Client: The target is a YbaB/EbfC DNA-binding family protein from Actinoplanes.

Target sequence: MPQDPDDLLIDWQQRVGQQTEASRELSHRMQQVNGSAESPDGDVVVTVDHAGGLSSLTLADEAMRLYPEELAELIMATNRRAQSRLSEEMGELVKGMFGSDSATTSFIAGTYAEQFPASEDDEREGRGR

Starting nanobody, numbered sequentially: QVQLVETGGGLVQAGGSLRLSCAASGNSFSLYNMGWYRQAPGKQRELVAAITTKGSTLYADSVQGRFTISRDNAKNAVYLQMNSLTPEDTAVYFCNAIRGPNFFVPSSDSYWGQGTQVTVSS

Structure prediction before any mutation:
């Protein structure tokens, strides 16, 4: 049995059965997806990885003029928007791979959307007609 | 961190039923998405069923309609009810917990049990 955690994760991906070759490709493509967002003034930029974890945070000098609580709230809001973008990108990925009416598409897209809901700004943009 | 222990495996005749249980120890079980995987000798480990923190489920095509995943956050447990078993269901069954939505992707926040053997005889 492999003892290295990285070996176990690689083993798992490669050992997903032959009937799941699409799952192997899915795992690979999902790992390359990220989400990014910036604050309204661009002073805060956040990127999250495929799991929604913070992978990059950039603060402009202007951001340092905010009170700490204001800066923290701005960072958290920007992170939620980055996570919402990630959810959108994942939804598009699985729809492209499996079609919109696949159980796999519904499960993956739904799971991301439940954990990383759309923001108010996204709702206005998404349905502006 | 979470430790997972599977129970309920055993020998059963084809057409029979088993119920697997996965007991979780550790904090924050309700925040984990859960899954059951299986691995037959000489075959790759495959997802059998998954359940999210909010109760949404996914099943492998080969078990759809025969297996049911469920969870009980008060007992820190996840279950797999297996009906209409066939010899092709013979495998070691593993419980899995993951904090994120990325079921099919390796993650450092993923935990595995030791597995429980299910053997279905004809």
């Amino acid at each position: 049995m492999p003892q290295d955690p990285d070996d176990l994760l690689i083993d798992w991906q490669q050992r997903v059965g032959q009937q799941t070759e699409a799952s192997r490709e899915l795992s690979h493509r999902m790992q390359q997806v990220n989400g990014s967002a910036e604050s309204p003034d661009g002073d805060v930029v956040v990127t999250v990885d495929h799991a929604g974890g913070l992978s990059s945070l950039t603060l402009a000098d202007e951001a340092m003029r905010l009170y700490p609580e204001e800066l923290a709230e701005l960072i958290m809001a920007t992170n939620r928007r980055a996570q919402s973008r990630l959810s959108e990108e994942m939804g598009e990925l699985v729809k492209g791979m499996f079609g919109s009416d696949s159980a796999t598409t519904s499960f993956i897209a739904g799971t991301y959307a439940e954990q990383f809901p759309a923001s108010e700004d996204d709702e206005r943009e998404g349905r502006g007609r | 961190q979470v430790q997972l222990v599977e129970t309920g495996g055993g020998l059963v005749q084809a057409g029979g039923s088993l119920r697997l249980s996965c007991a979780a120890s550790g904090n924050s079980f309700s925040l984990y998405n859960m899954g059951w995987y299986r691995q037959a000798p000489g075959k790759q480990r495959e997802l059998v069923a998954a359940i999210t923190t909010k109760g949404s489920t996914l099943y492998a095509d080969s078990v759809q309609g025969r297996f049911t995943i469920s969870r009980d956050n008060a007992k820190n447990a996840v279950y797999l009810q297996m009906n209409s078993l066939t010899p092709e269901d013979t495998a070691v069954y593993f419980c899995n917990a993951i904090r994120g939505p990325n079921f099919f992707v390796p993650s450092s926040d993923s935990y595995w049990g030791q597995g429980t053997q299910v053997t279905v005889s004809s």

Consultant: All structures and binding outcomes here are computed predictions, not measurements.

Client: What does F104→L do in the binder's CDR3?

Consultant: It comes out far behind in the prediction. F104 lies against the target's L26 and I108, with a backbone hydrogen bond to target S27. With leucine there is no reliable pose, so I can only infer that the larger aromatic side chain helps seat the loop. The starting design remains the baseline.

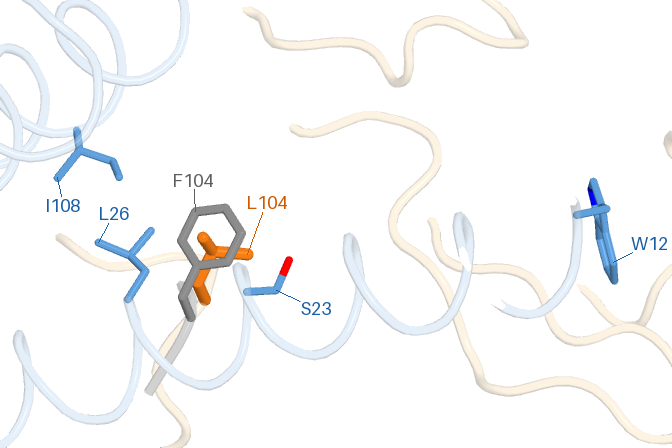
F104→L near target W12, S23, L26 and I108, with the old side chain gray, the new one orange and target residues blue. In every panel, a dashed line is a polar contact in that particular model; a bond that most other predictions lack is treated as absent in the text.

Client: And P106→L, further along that loop?

Consultant: The ranking is essentially unchanged, so proline stays. P106 rests on the target's Q13, whereas leucine only grazes target S27 in a shifted pose. Neither the rigid ring nor its contact seems essential.

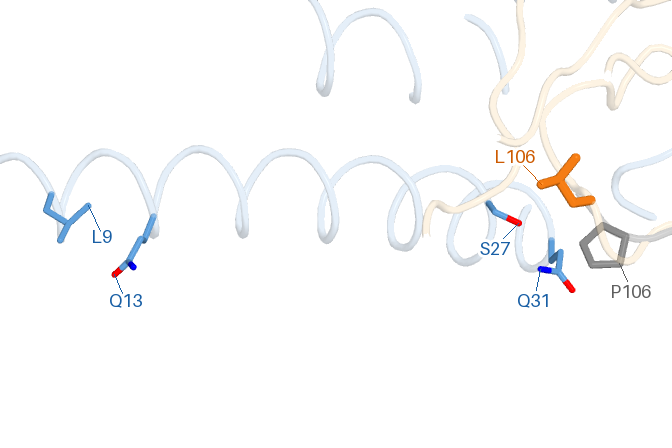
P106→L with target L9, Q13, S27 and Q31.

Client: What about P101→H, also in CDR3?

Consultant: That replacement is expected to hurt badly. P101 nestles against the target's T111, Y112 and F116, and the histidine design cannot be placed with confidence. A compact, nonpolar ring that restrains the backbone may suit this largely aromatic patch better than a bigger, polar one.

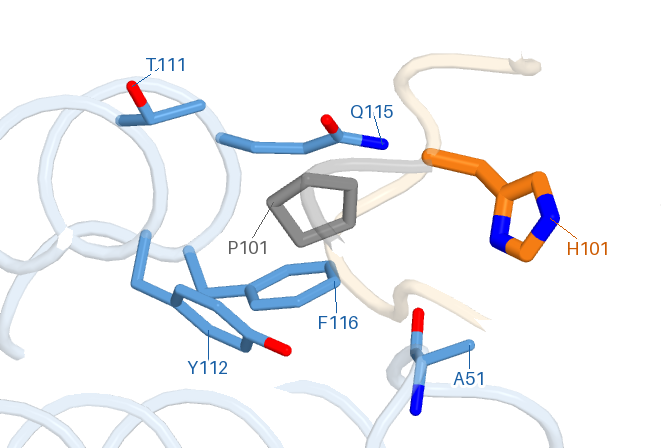
P101→H laid onto the earlier pose, with target A51, T111, Y112, Q115 and F116.

Client: How does the neighboring G100→I fare?

Consultant: It ranks far lower. G100 merely brushes the target's Q115, and isoleucine yields no dependable pose, so contacts do not explain the drop. The loop may need glycine's small size or backbone freedom.

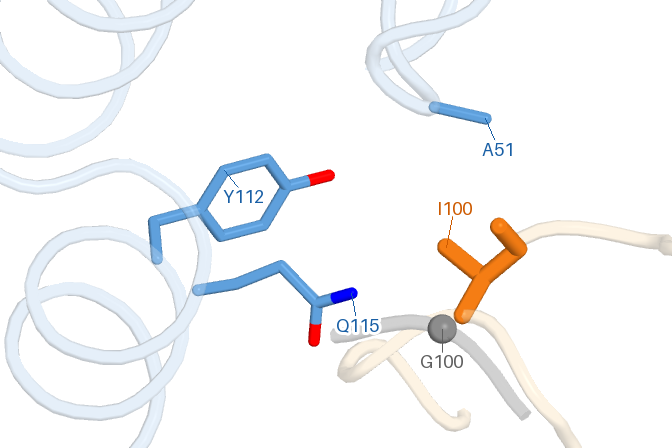
G100→I with target A51, Y112 and Q115.

Client: Suppose CDR3 takes N102→F, F104→H and V105→A together.

Consultant: The combination is computed to be strongly unfavorable. In the baseline, N102 meets target H50 and A51, F104 meets target L26 and I108, and V105 sits among target S27, M30, Q31 and H50. No trustworthy pose remains. Losing nonpolar surface at 104 and 105 is a plausible cause, but no single replacement can be blamed.

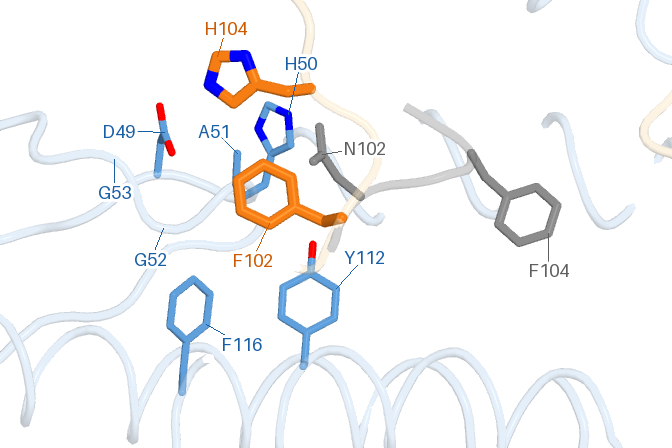
N102→F and F104→H laid onto the earlier pose, near target H50, A51, Y112 and F116.

Client: And R99→L, G100→D and N102→G in the same loop?

Consultant: This design falls far behind, leaving the start as the baseline. Binder R99 and G100 only skim the target's Q115, while N102 contacts target H50 and A51. The new loop has no convincing placement. Its altered charge or relocated glycine could be responsible, but the effects cannot be separated.

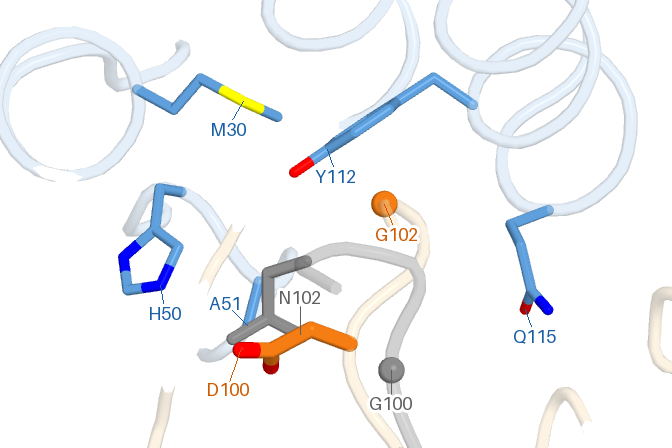
N102→G and G100→D with target M30, H50, A51, Y112 and Q115.

Client: What happens with S56→L in the binder's CDR2?

Consultant: The modelled interface improves, and this becomes the baseline. Serine hydrogen-bonds to the target's E114, whereas leucine lies against F107 and G110 on the same target helix. Glycine leaves room beside the aromatic ring, which a nonpolar side chain plausibly fills. The pose also shifts, separating binder P101 from target T111 and binder N102 from target H50 and A51, so the gain comes despite losses elsewhere.

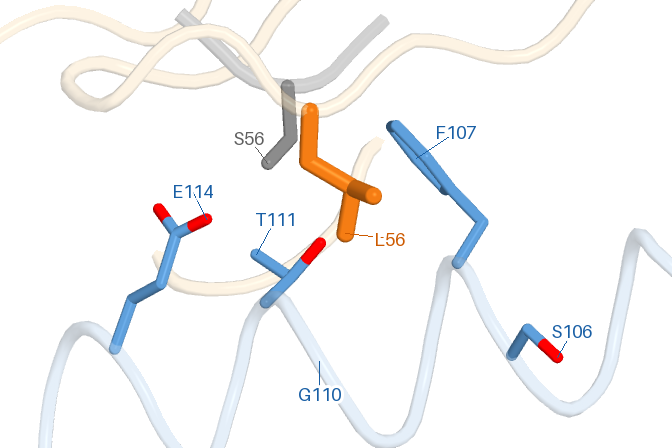
S56→L with target S106, F107, G110, T111 and E114.

Client: With L56 in place, what does T52→I do in CDR2?

Consultant: It ranks lower and is dropped. In this baseline, T52 touches the target's F107 and T111 and hydrogen-bonds to its E114. Isoleucine keeps the packing in a shifted pose but cannot make that bond, which suggests the hydroxyl matters more than extra nonpolar bulk.

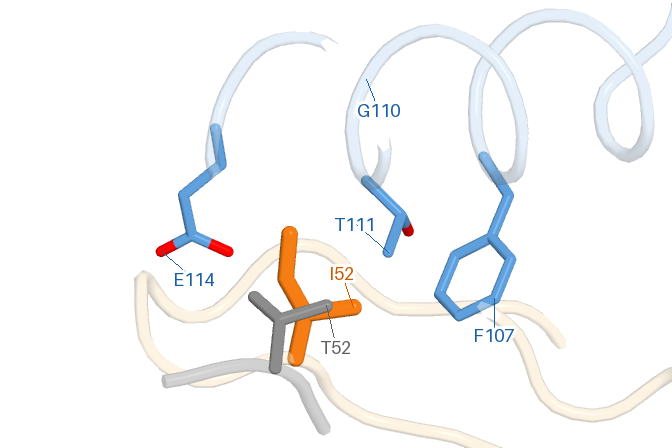
T52→I with target F107, G110, T111 and E114.

Client: And T53→R, next door?

Consultant: That comes out ahead in the prediction and joins L56 in the baseline. T53 hardly reaches the target's E114, while arginine hydrogen-bonds to that residue's backbone. Its longer reach may be what helps. Although the charges are opposite, the modelled contact is not a salt bridge.

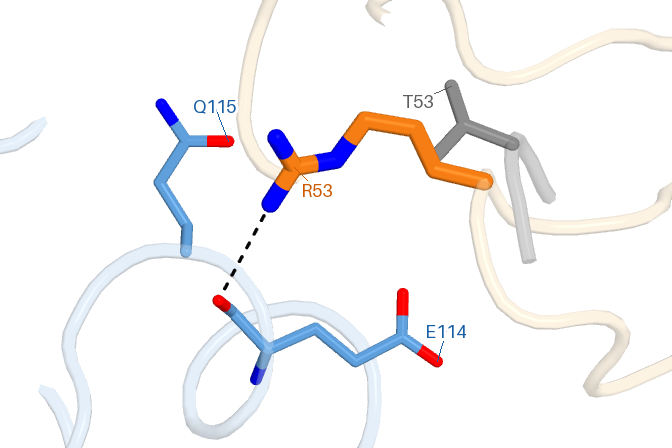
T53→R with target E114 and Q115.

Client: How about T57→V in CDR2?

Consultant: It ranks about level and is not carried forward. Either side chain makes only glancing contact with the target's F107. The bond from binder R53 to the backbone of target E114 disappears without evident cost, so that bond may not fully explain arginine's advantage.

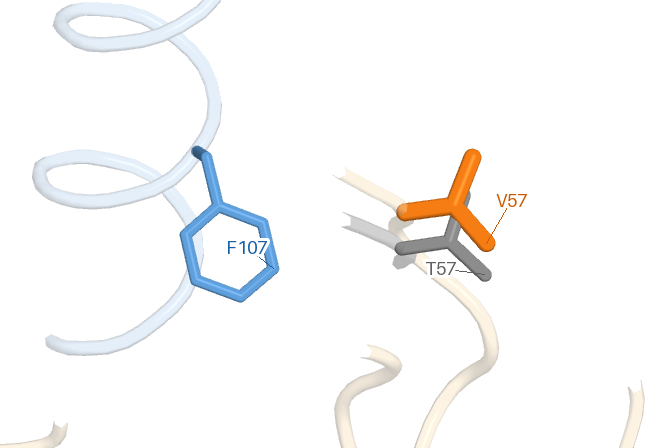
T57→V with target F107.

Client: Back in CDR3, what about F103→S?

Consultant: The modelled interface deteriorates sharply. Binder F103 presses against the target's F107, which serine scarcely reaches, and binder R53 loses its bond to target E114. Since that bond also vanishes in the neutral T57→V design, lost nonpolar cover over target F107 is the likelier cause.

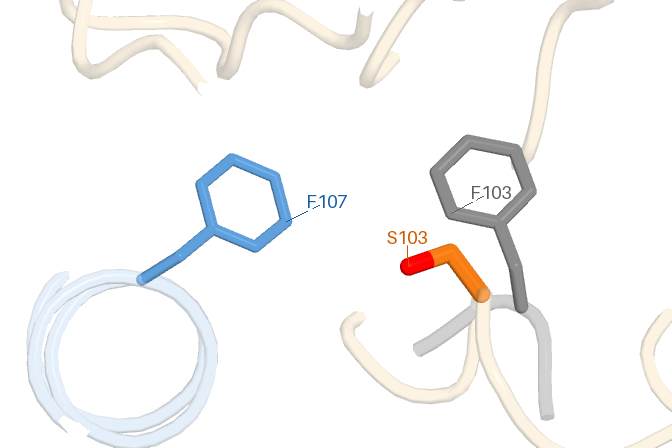
F103→S with target F107.

Client: What does F104→L do now that the baseline carries L56 and R53?

Consultant: It is computed to be unfavorable here too, though the drop is less severe. F104 spans the target's L26, F107 and I108. Leucine, in a shifted pose, retains only the I108 contact and the backbone bond to target S27. The broad ring apparently bridges nonpolar residues that leucine cannot reach together.

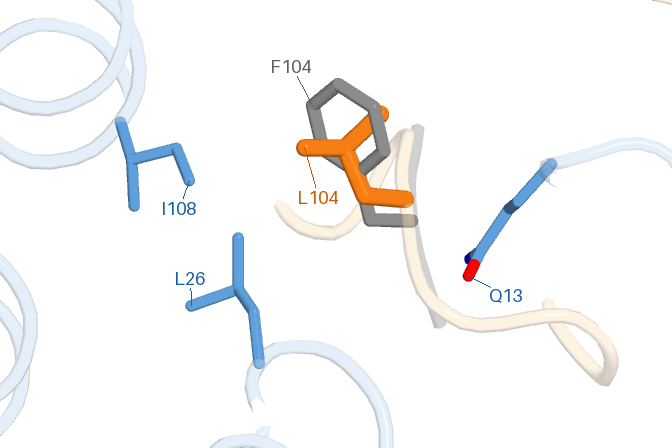
F104→L with the old binder laid onto the new pose, near target Q13, L26 and I108.

Client: What about T52→S in CDR2, with F103→I and S108→D in CDR3?

Consultant: This design ranks higher, and all three replacements enter the baseline. S52 gives up threonine's packing against target T111 and E114 but keeps the F107 contact and the hydrogen bond to E114. I103 still covers target F107, so an aromatic ring seems unnecessary there. Binder position 108 has no persistent target contact before or after.

Elsewhere, binder L58 and F104 gain contact with target T104, and the backbone of binder P101 hydrogen-bonds to target T111, while binder R53 loses its bond to target E114. The loops may settle better overall, but no replacement can be credited alone.

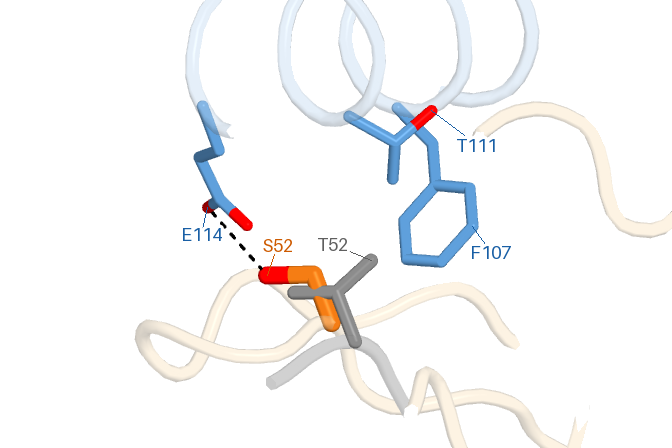
T52→S with target F107, T111 and E114.

Client: How does V105→P in CDR3 compare with that baseline?

Consultant: It comes out behind, so valine stays. V105 fits against the target's M30, Q31 and H50, whereas proline meets target L26 instead. Binder L58 also parts from target T104, and binder N102 from target Y112. Proline's backbone constraint may bend the loop away from its better fit.

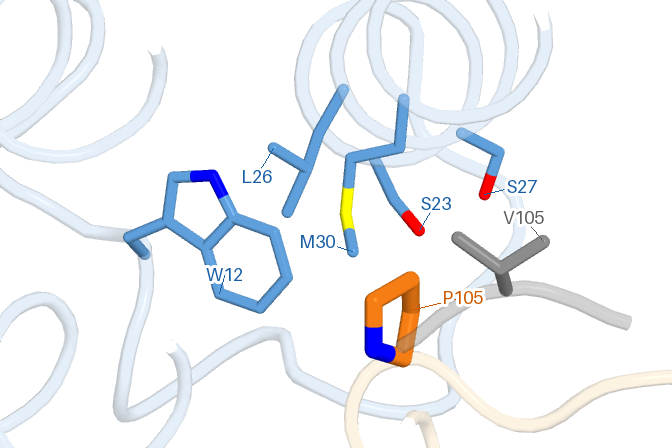
V105→P with the old binder laid onto the new pose, near target W12, S23, L26, S27 and M30.

Client: And N102→V in that loop?

Consultant: It is expected to hurt and is not kept. N102 leans on the target's Y112. Valine preserves that contact and adds target M30, but binder F104 loses touch with target T104. The branched side chain may gain locally while disturbing its neighbors.

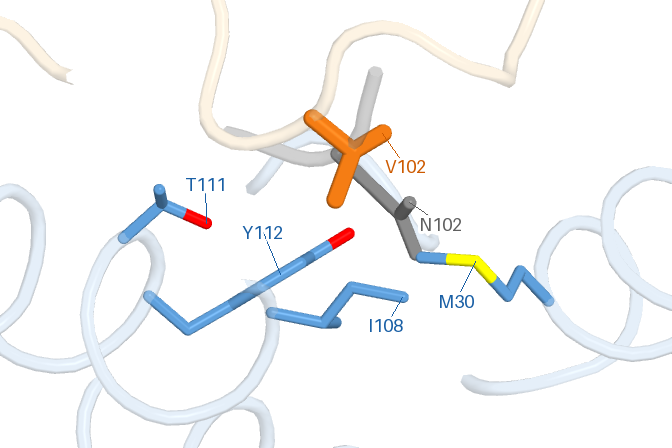
N102→V with the old binder laid onto the new pose, near target M30, I108, T111 and Y112.

Client: Which design is best overall?

Consultant: The one carrying T52→S, T53→R, S56→L, F103→I and S108→D. It ranks far higher than the start, and its interface is predicted with confidence.

Final sequence: QVQLVETGGGLVQAGGSLRLSCAASGNSFSLYNMGWYRQAPGKQRELVAAISRKGLTLYADSVQGRFTISRDNAKNAVYLQMNSLTPEDTAVYFCNAIRGPNIFVPSDDSYWGQGTQVTVSS

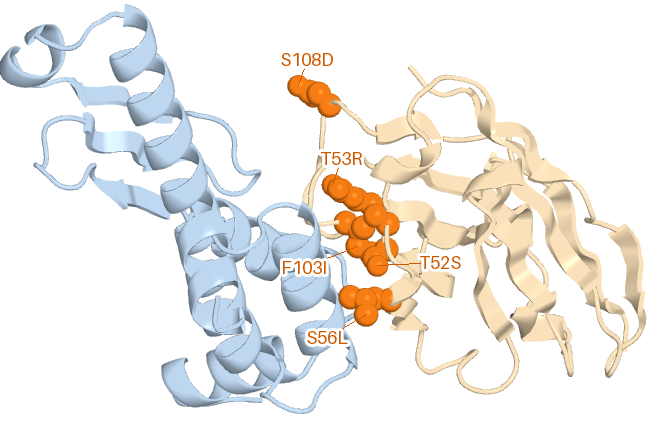
The whole final complex, with the target pale blue, the binder pale orange and side chains that differ from the start as orange spheres.

Client: What does this target want from a binder?

Consultant: The predictions favor nonpolar cover around the target's F107, supplied by binder A50, L56, L58 and either isoleucine or phenylalanine at 103. Beside that patch they favor polar partners: a small hydroxyl side chain at binder 52 for target E114, and arginine at 53, which ends up against target Q115. Binder K54 also hydrogen-bonds to target E114, and framework Q44 to target T20, though neither position is varied.

In CDR3, they favor glycine at 100, proline at 101 against target Y112 and F116, and asparagine at 102 beside that same tyrosine. Binder 104 does best as phenylalanine, over target T104 and I108, and 105 as valine, against target M30, Q31 and H50.

They disfavor extra bulk at binder 100 or 101, valine at 102, a small polar residue at 103, leucine at 104, proline at 105, and trading the hydroxyl at 52 for a larger nonpolar group.